# Side-chain replacements in a nanobody against a RelE/StbE toxin

An aspartate on one of the target's helices meets a whole stretch of the starting nanobody's CDR3 loop, lying against its side chains and hydrogen bonding to its backbone. The target is a bacterial type II toxin-antitoxin mRNA interferase of the RelE/StbE family, and the binder is a 116-residue VHH.

Target sequence: MPETWHAIVLRDPEKLLAKLPKDLRQRLGKAIDRLETDPHPPGSERLTGYDLYRLRVGDWRIIYRLEDDRLIVLVVEIGSRGGVYKSLAR

Starting design: QLQLVESGGGLVQAGGSMRLSCAASGGIEFWPMGWHRQAPGKQRELVAAIYGGDTDYDDSVKGRFTISRDNTKNTVYLQMNSLKVEDTAVYYCARLTFQGYSALYWGQGTQVTVSS

This is the structural model for those sequences.
């Protein structure tokens, strides 16, 4: 069987997702599903200078970190294109 | 890691009712949630799913089973009415994928036995 990663959505992105229209939340959810089976899907790039990845989903971005030894995908931030991302401000 | 614990199963006469509960250790509001069942000698099958305010049911249970959730308690319920002998199975709570409503995480299951 293929290895399955476990996605954890941190509190801040979870609260943002809960406020989104249902269709958009479903689209972002499907993208997170894909990270559980392939943490490096098309549209994902490692962010230069950070231990973080960014997955593009239409006008939205999912910022996540990988914990390889535990097979964890940690979703740390979600935002729209052109938004200011707190995880990148540091 | 998300942990799911089912309860409420047991023995019930045909025509009776039973309510299953699934307690989650973490937030479930974002995820689709569902109930599967596995009858003896059969594959596990999805019987009910809930996402936001939308519900979906297998044809064999429509009108008899109701899935619901209480996000303040991180709990999912399955109300089963008009039970039939063919509803006998181990019932599992699951966090579902958004694509295809597949289950990657399962509870331990709770046995439901319907006697005639």
């Amino acid at each position: 069987m293929p290895e399955t990663w476990h996605a954890i959505v941190l509190r801040d992105p979870e609260k943002l997702l809960a406020k989104l229209p249902k269709d958009l939340r479903q689209r972002l959810g499907k993208a997170i599903d894909r990270l559980e089976t392939d943490p490096h899907p098309p549209g994902s790039e490692r962010l230069t200078g950070y231990d973080l990845y960014r997955l593009r989903v239409g006008d939205w971005r999912i910022i996540y970190r990988l914990e390889d030894d535990r097979l964890i995908v940690l979703v740390v931030e979600i935002g729209s294109r052109g938004g200011v991302y707190k995880s990148l401000a540091r | 890691q998300l942990q799911l614990v089912e309860s409420g199963g047991g023995l019930v006469q045909a025509g009776g009712s039973m309510r299953l509960s699934c307690a989650a250790s973490g937030g479930i509001e974002f995820w689709p949630m569902g109930w599967h069942r596995q009858a003896p000698g059969k594959q596990r099958e999805l019987v009910a799913a809930i996402y936001g305010g939308d519900t979906d049911y297998d044809d064999s249970v429509k009108g008899r089973f109701t899935i619901s959730r209480d996000n303040t308690k991180n709990t999912v319920y399955l109300q089963m009415n008009s039970l039939k002998v063919e509803d006998t199975a181990v019932y599992y709570c699951a966090r579902l994928t958004f694509q295809g409503y597949s289950a990657l995480y399962w509870g331990q299951g709770t046995q439901v036995t319907v006697s005639s």

All structures and outcomes here come from computation, not from measurement. Numbering runs sequentially along each chain and follows no antibody scheme. Each trial alters the current lead, initially the starting design.

## 1. Trp31 to Met and Tyr105 to His

Changing Trp31 to Met and Tyr105 to His gives a poorer predicted binder. In the current lead, CDR1 Trp31 rests against target Ala7 and Ile32, while CDR3 Tyr105 hydrogen bonds to target His6, Glu36 and the Trp5 backbone. The variant cannot be placed reliably. Smaller side chains may fall short of these partners, but neither replacement can be blamed alone.

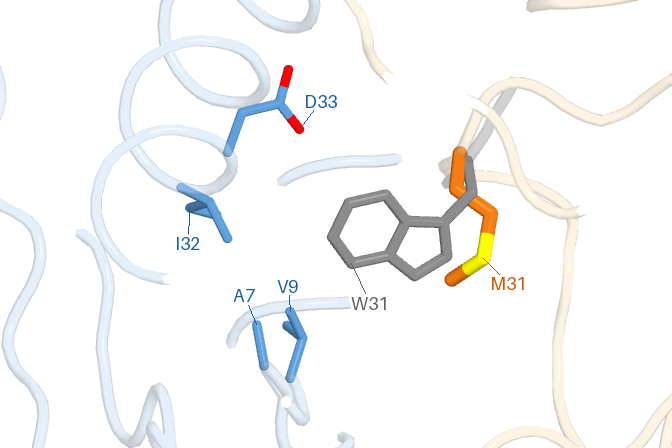
Trp31 to Met, overlaid on the earlier pose, with the old side chain gray, the new one orange and target Ala7, Val9, Ile32 and Asp33 blue. Only one of the repeated predictions is pictured each time, with dashes for its possible hydrogen bonds; only those that persist from model to model count as bonds in the text.

## 2. Leu104 to Tyr

Leu104 to Tyr, in CDR3, is disfavored by the calculation. The leucine only grazes target Thr4 and Glu36, and the variant has no dependable binding geometry. The ring may be too bulky, though such faint contacts explain little.

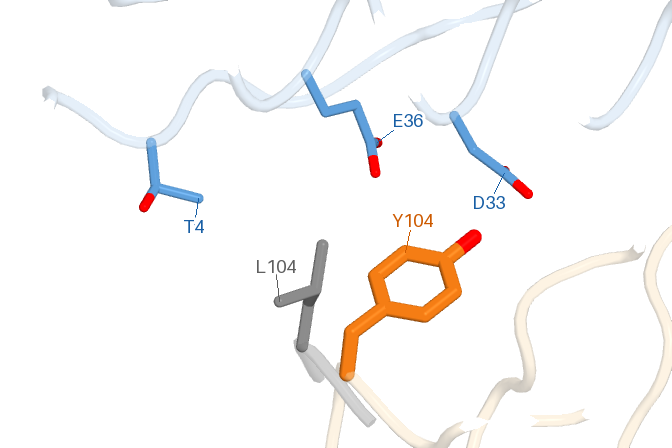
Leu104 to Tyr beside target Thr4, Asp33 and Glu36.

## 3. Asp54 to Trp and Gln99 to Val

With Asp54 to Trp and Gln99 to Val, the nanobody is a poorer predicted binder. CDR2 Asp54 forms a salt bridge with target Lys22, and the backbone of CDR3 Gln99 hydrogen bonds to target Asp33. Tryptophan removes the charge and branched valine might distort the loop, but their effects are inseparable and the variant's placement is uncertain.

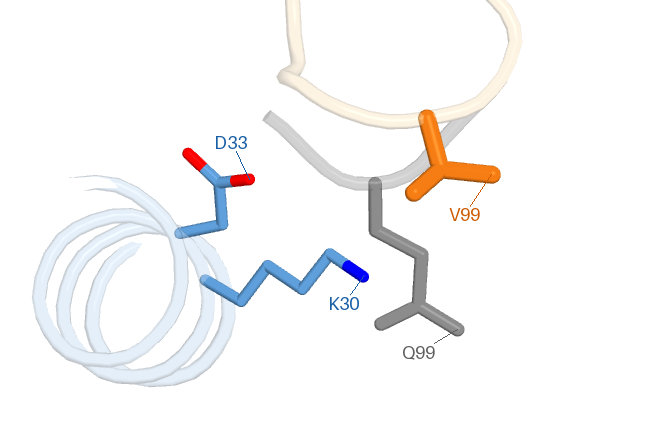
Gln99 to Val, overlaid on the earlier pose, near target Lys30 and Asp33.

## 4. Gly27 to Ser

The calculation disfavors Gly27 to Ser in CDR1. Glycine makes only marginal contact with target Glu14, and serine yields no trustworthy complex. The contacts do not explain this result.

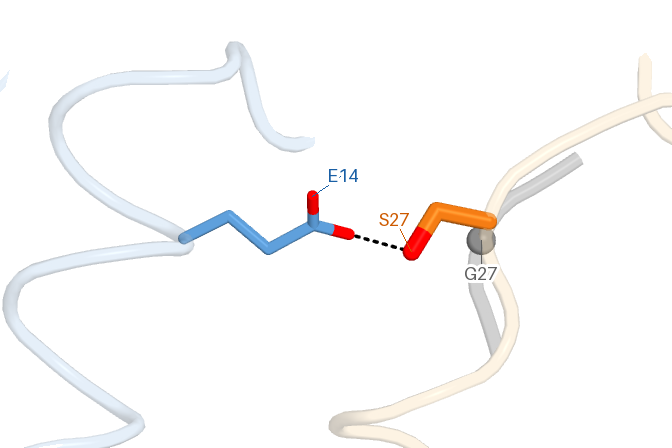
Gly27 to Ser beside target Glu14.

## 5. Phe30 to Tyr and Leu104 to Ile

Combining Phe30 to Tyr with Leu104 to Ile produces a poorer predicted binder. CDR1 Phe30 nestles among target Leu17, Arg25, Gly29 and Ile32, whereas binder Leu104 just brushes Thr4 and Glu36. A hydroxyl could be costly in the ring's largely nonpolar surroundings, but the variant is not reliably positioned and isoleucine may also contribute.

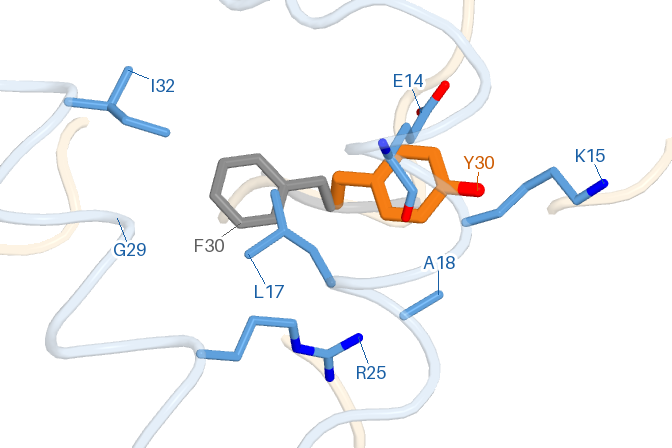
Phe30 to Tyr, overlaid on the earlier pose, among target residues including Leu17, Arg25, Gly29 and Ile32.

## 6. Phe98 to Ile

Phe98 to Ile is disfavored by the calculation. This CDR3 phenylalanine lies along target Gln26, Gly29, Lys30 and Asp33, and its backbone hydrogen bonds to Asp33. No convincing complex emerges with isoleucine. The target's glycine probably leaves a flat spot on the helix that a ring covers better than a branched chain.

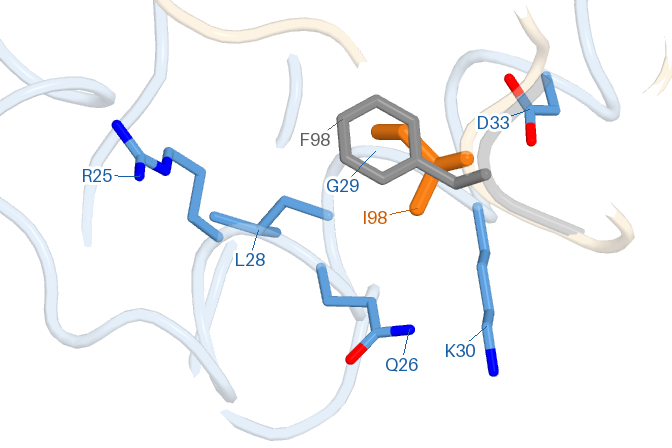
Phe98 to Ile, overlaid on the earlier pose, with target residues including Gln26, Gly29, Lys30 and Asp33.

## 7. Phe30 to Glu

Changing Phe30 to Glu makes a poorer predicted binder. The ring that meets target Leu17 and Ile32 is gone, and the binding mode becomes uncertain. A carboxylate would probably shed water here with little compensation, even with target Arg25 nearby.

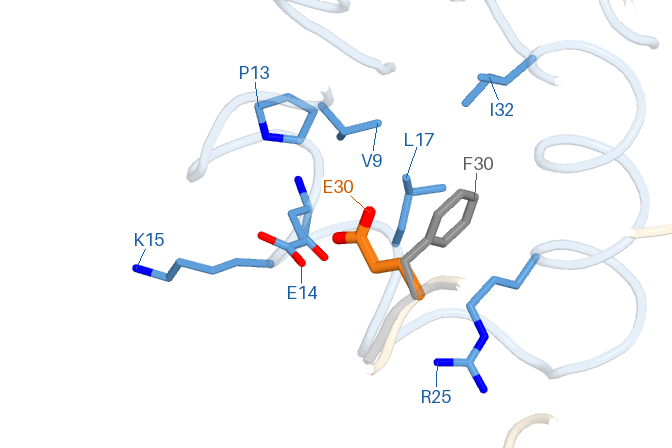
Phe30 to Glu, overlaid on the earlier pose, with target residues including Val9, Leu17, Arg25 and Ile32.

## 8. Glu29 to Asp and Trp31 to Tyr

The calculation disfavors Glu29 to Asp paired with Trp31 to Tyr. In CDR1, Glu29 skims target Ala18 and Arg25, while Trp31 covers target Ala7 and Ile32. Tyrosine's smaller ring may cover that patch less well, but the variant has no reliable placement and neither replacement is isolated. The starting design remains the current lead.

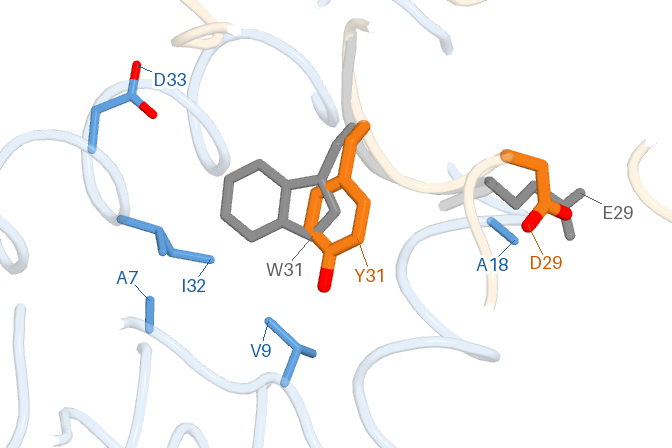
Trp31 to Tyr and Glu29 to Asp, overlaid on the earlier pose, with target Ala7, Val9, Ala18, Ile32 and Asp33.

## 9. Thr97 to Arg and Leu104 to Asn

Together, Thr97 to Arg and Leu104 to Asn give a better predicted binder. In CDR3, Arg97 keeps threonine's contact with target Asp33 and adds a salt bridge to target Glu36. Asn104 hydrogen bonds to that same glutamate, which leucine hardly reaches. Elsewhere, the binder's Phe30 backbone gains a hydrogen bond to target Arg25, and framework Gln1 leaves target His6.

Polar partners for Glu36 plausibly explain the gain, though the credit cannot be divided. Both replacements are carried forward.

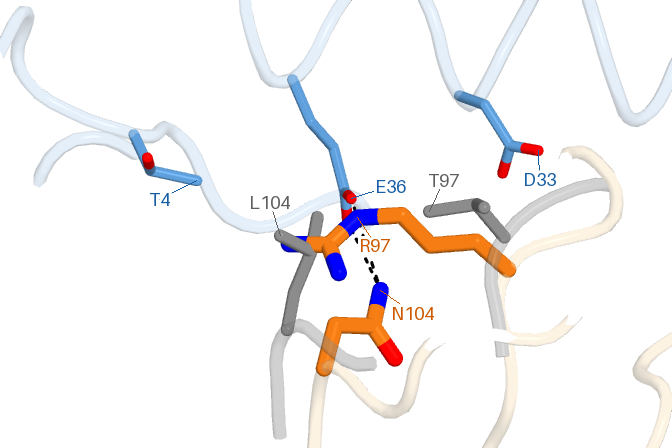
Thr97 to Arg and Leu104 to Asn with target Thr4, Asp33 and Glu36.

## 10. Phe98 to Trp

Phe98 to Trp leaves predicted binding essentially unchanged. Tryptophan preserves phenylalanine's contacts and also reaches target Arg25. Binder Phe30 gains a backbone hydrogen bond to target Glu14, but binder Glu29 approaches that like charge, and binder Tyr51 loses hydrogen bonds to the target backbone at Lys22 and Gln26. These shifts may cancel, and the current lead keeps Phe98.

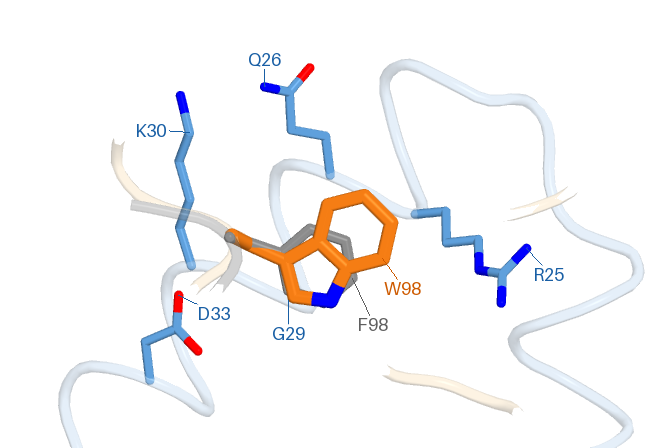
Phe98 to Trp against target Arg25, Gln26, Gly29, Lys30 and Asp33.

## 11. Phe98 to Leu

Phe98 to Leu yields a far poorer predicted binder. Without the ring spanning the target helix from Gln26 to Asp33, the nanobody finds no dependable placement. Alongside the isoleucine and tryptophan results, this suggests that the position needs a broad aromatic face and that hydrophobicity alone is insufficient.

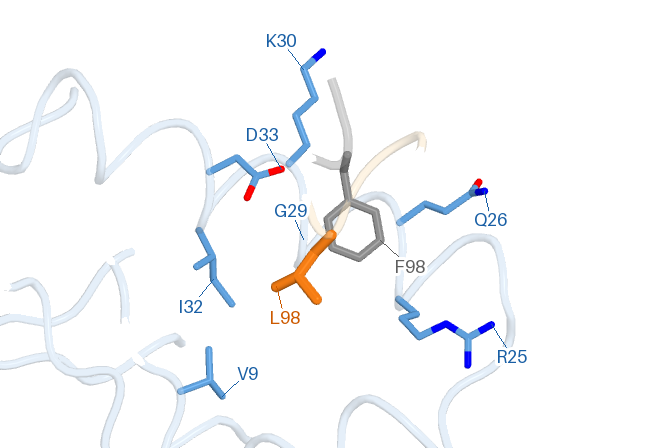
Phe98 to Leu with target residues including Gln26, Gly29, Lys30 and Asp33.

## 12. Gly27 to Gln

Gly27 to Gln is favored by the calculation and joins the current lead. Where glycine merely skirts target Glu14, glutamine hydrogen bonds to the backbone of Val9 in a target strand. Its length may allow a contact beyond serine's reach.

Binder Trp31 also regains contact with target Ala7, and binder Tyr51 hydrogen bonds to target Arg25. Binder Phe30 gives up its backbone bond to that arginine and its contact with target Gly29.

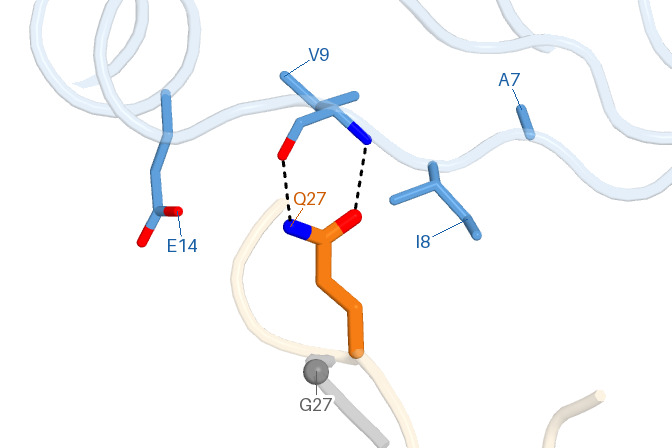
Gly27 to Gln, with the old binder overlaid on the new pose, near target Ala7, Ile8, Val9 and Glu14.

## 13. Tyr51 to Glu

With Tyr51 to Glu in CDR2, the nanobody is a better predicted binder. Tyrosine leans on target Arg25 and hydrogen bonds to it, whereas glutamate forms a salt bridge with Arg25 and a hydrogen bond with target Gln26. An acid probably suits this basic end of the helix. In addition, the binder's Phe30 backbone bonds to target Glu14, and binder Gln99 meets target Lys30. Glu51 is retained.

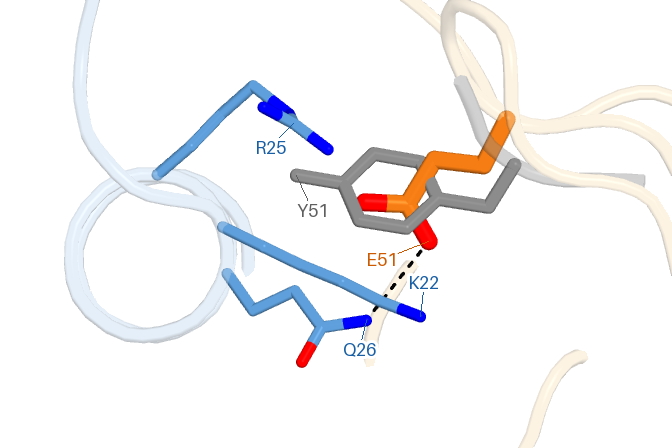
Tyr51 to Glu facing target Lys22, Arg25 and Gln26.

## 14. Trp31 to Ser

The calculation strongly disfavors Trp31 to Ser. The indole sits against target Ala7 in the current lead, and the serine variant gives no credible complex. A small polar side chain presumably leaves that surface uncovered and may also give CDR1 less support.

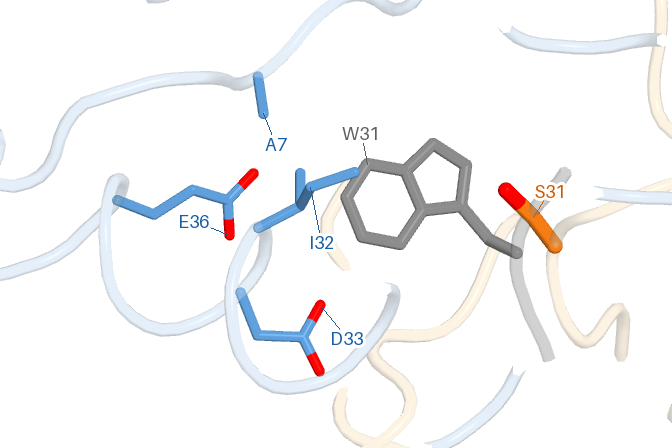
Trp31 to Ser with target Ala7, Ile32, Asp33 and Glu36.

## 15. Arg97 to Thr

Returning Arg97 to Thr gives a better predicted binder, which becomes the current lead. By this stage the arginine no longer forms its salt bridge with target Glu36, and threonine likewise rests against target Asp33. Framework Gln1 gains a hydrogen bond to the backbone of target Arg70.

A long, flexible side chain may be a burden once unpaired. The result also hints that Asn104 drives the gain in trial 9, although the surrounding sequence now differs.

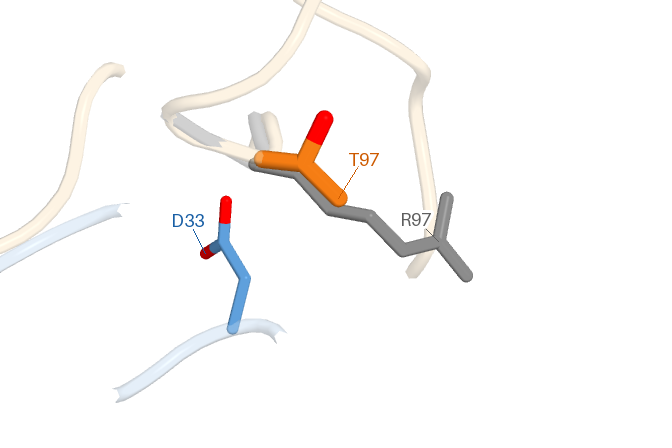
Arg97 to Thr beside target Asp33.

## 16. Trp31 to Phe

Trp31 to Phe is disfavored by the calculation, so tryptophan stays. The indole spans target Ala7 and Ile32, while phenylalanine keeps only Ala7. Binder Phe30 picks up contact with target Gly29, apparently too little to offset the smaller ring.

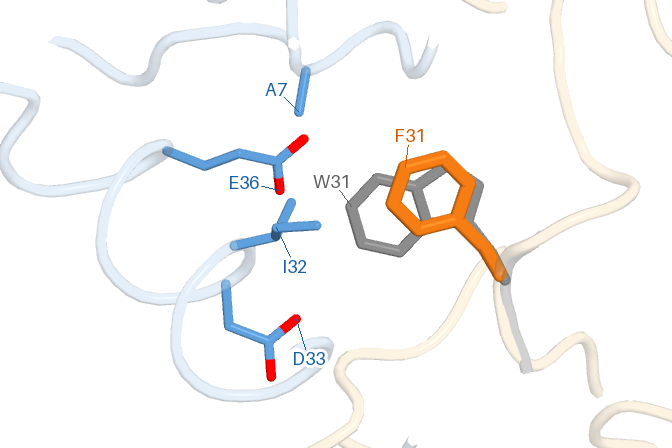
Trp31 to Phe with target Ala7, Ile32, Asp33 and Glu36.

## The final design

The best design overall comes from trial 15 and differs from the start by Gly27 to Gln, Tyr51 to Glu and Leu104 to Asn. It is a far better predicted binder than the start, and its interface is modelled with moderate confidence.

Final sequence: QLQLVESGGGLVQAGGSMRLSCAASGQIEFWPMGWHRQAPGKQRELVAAIEGGDTDYDDSVKGRFTISRDNTKNTVYLQMNSLKVEDTAVYYCARLTFQGYSANYWGQGTQVTVSS

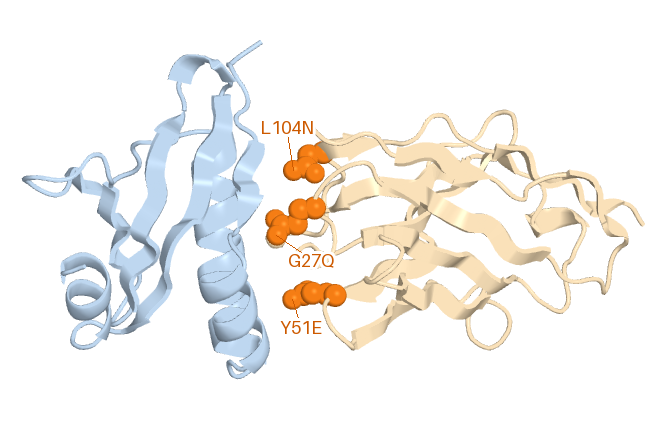
The final complex, with the target pale blue, the binder pale orange and the side chains that differ from the start as orange spheres.

## What this target wants from a binder

The predictions favor an aromatic core. Binder Phe30 sits against target Val9, Leu17 and Ile32, and binder Trp31 spans target Ala7 and Ile32. Binder position 98 needs a ring, either Phe or Trp, over target Gly29, Lys30 and Asp33. The CDR3 backbone at 98 and 99 hydrogen bonds to that aspartate, with compact Thr97 alongside.

Around this core, the predictions favor matched polar groups: Gln27 reaching the target's Val9 backbone, Glu51 at the basic end of the helix, and probably Asn104 joining binder Arg95 at target Glu36. In the final model Glu51 hydrogen bonds to target Gln26 without the Arg25 salt bridge, so that pairing is less certain. Binder Asp54 and Tyr105 engage target Lys22 and His6 respectively, though neither is tested alone.

The calculations argue against shrinking Trp31, placing an aliphatic chain at 98, burying an acid at 30, or using serine at 27 or tyrosine at 104.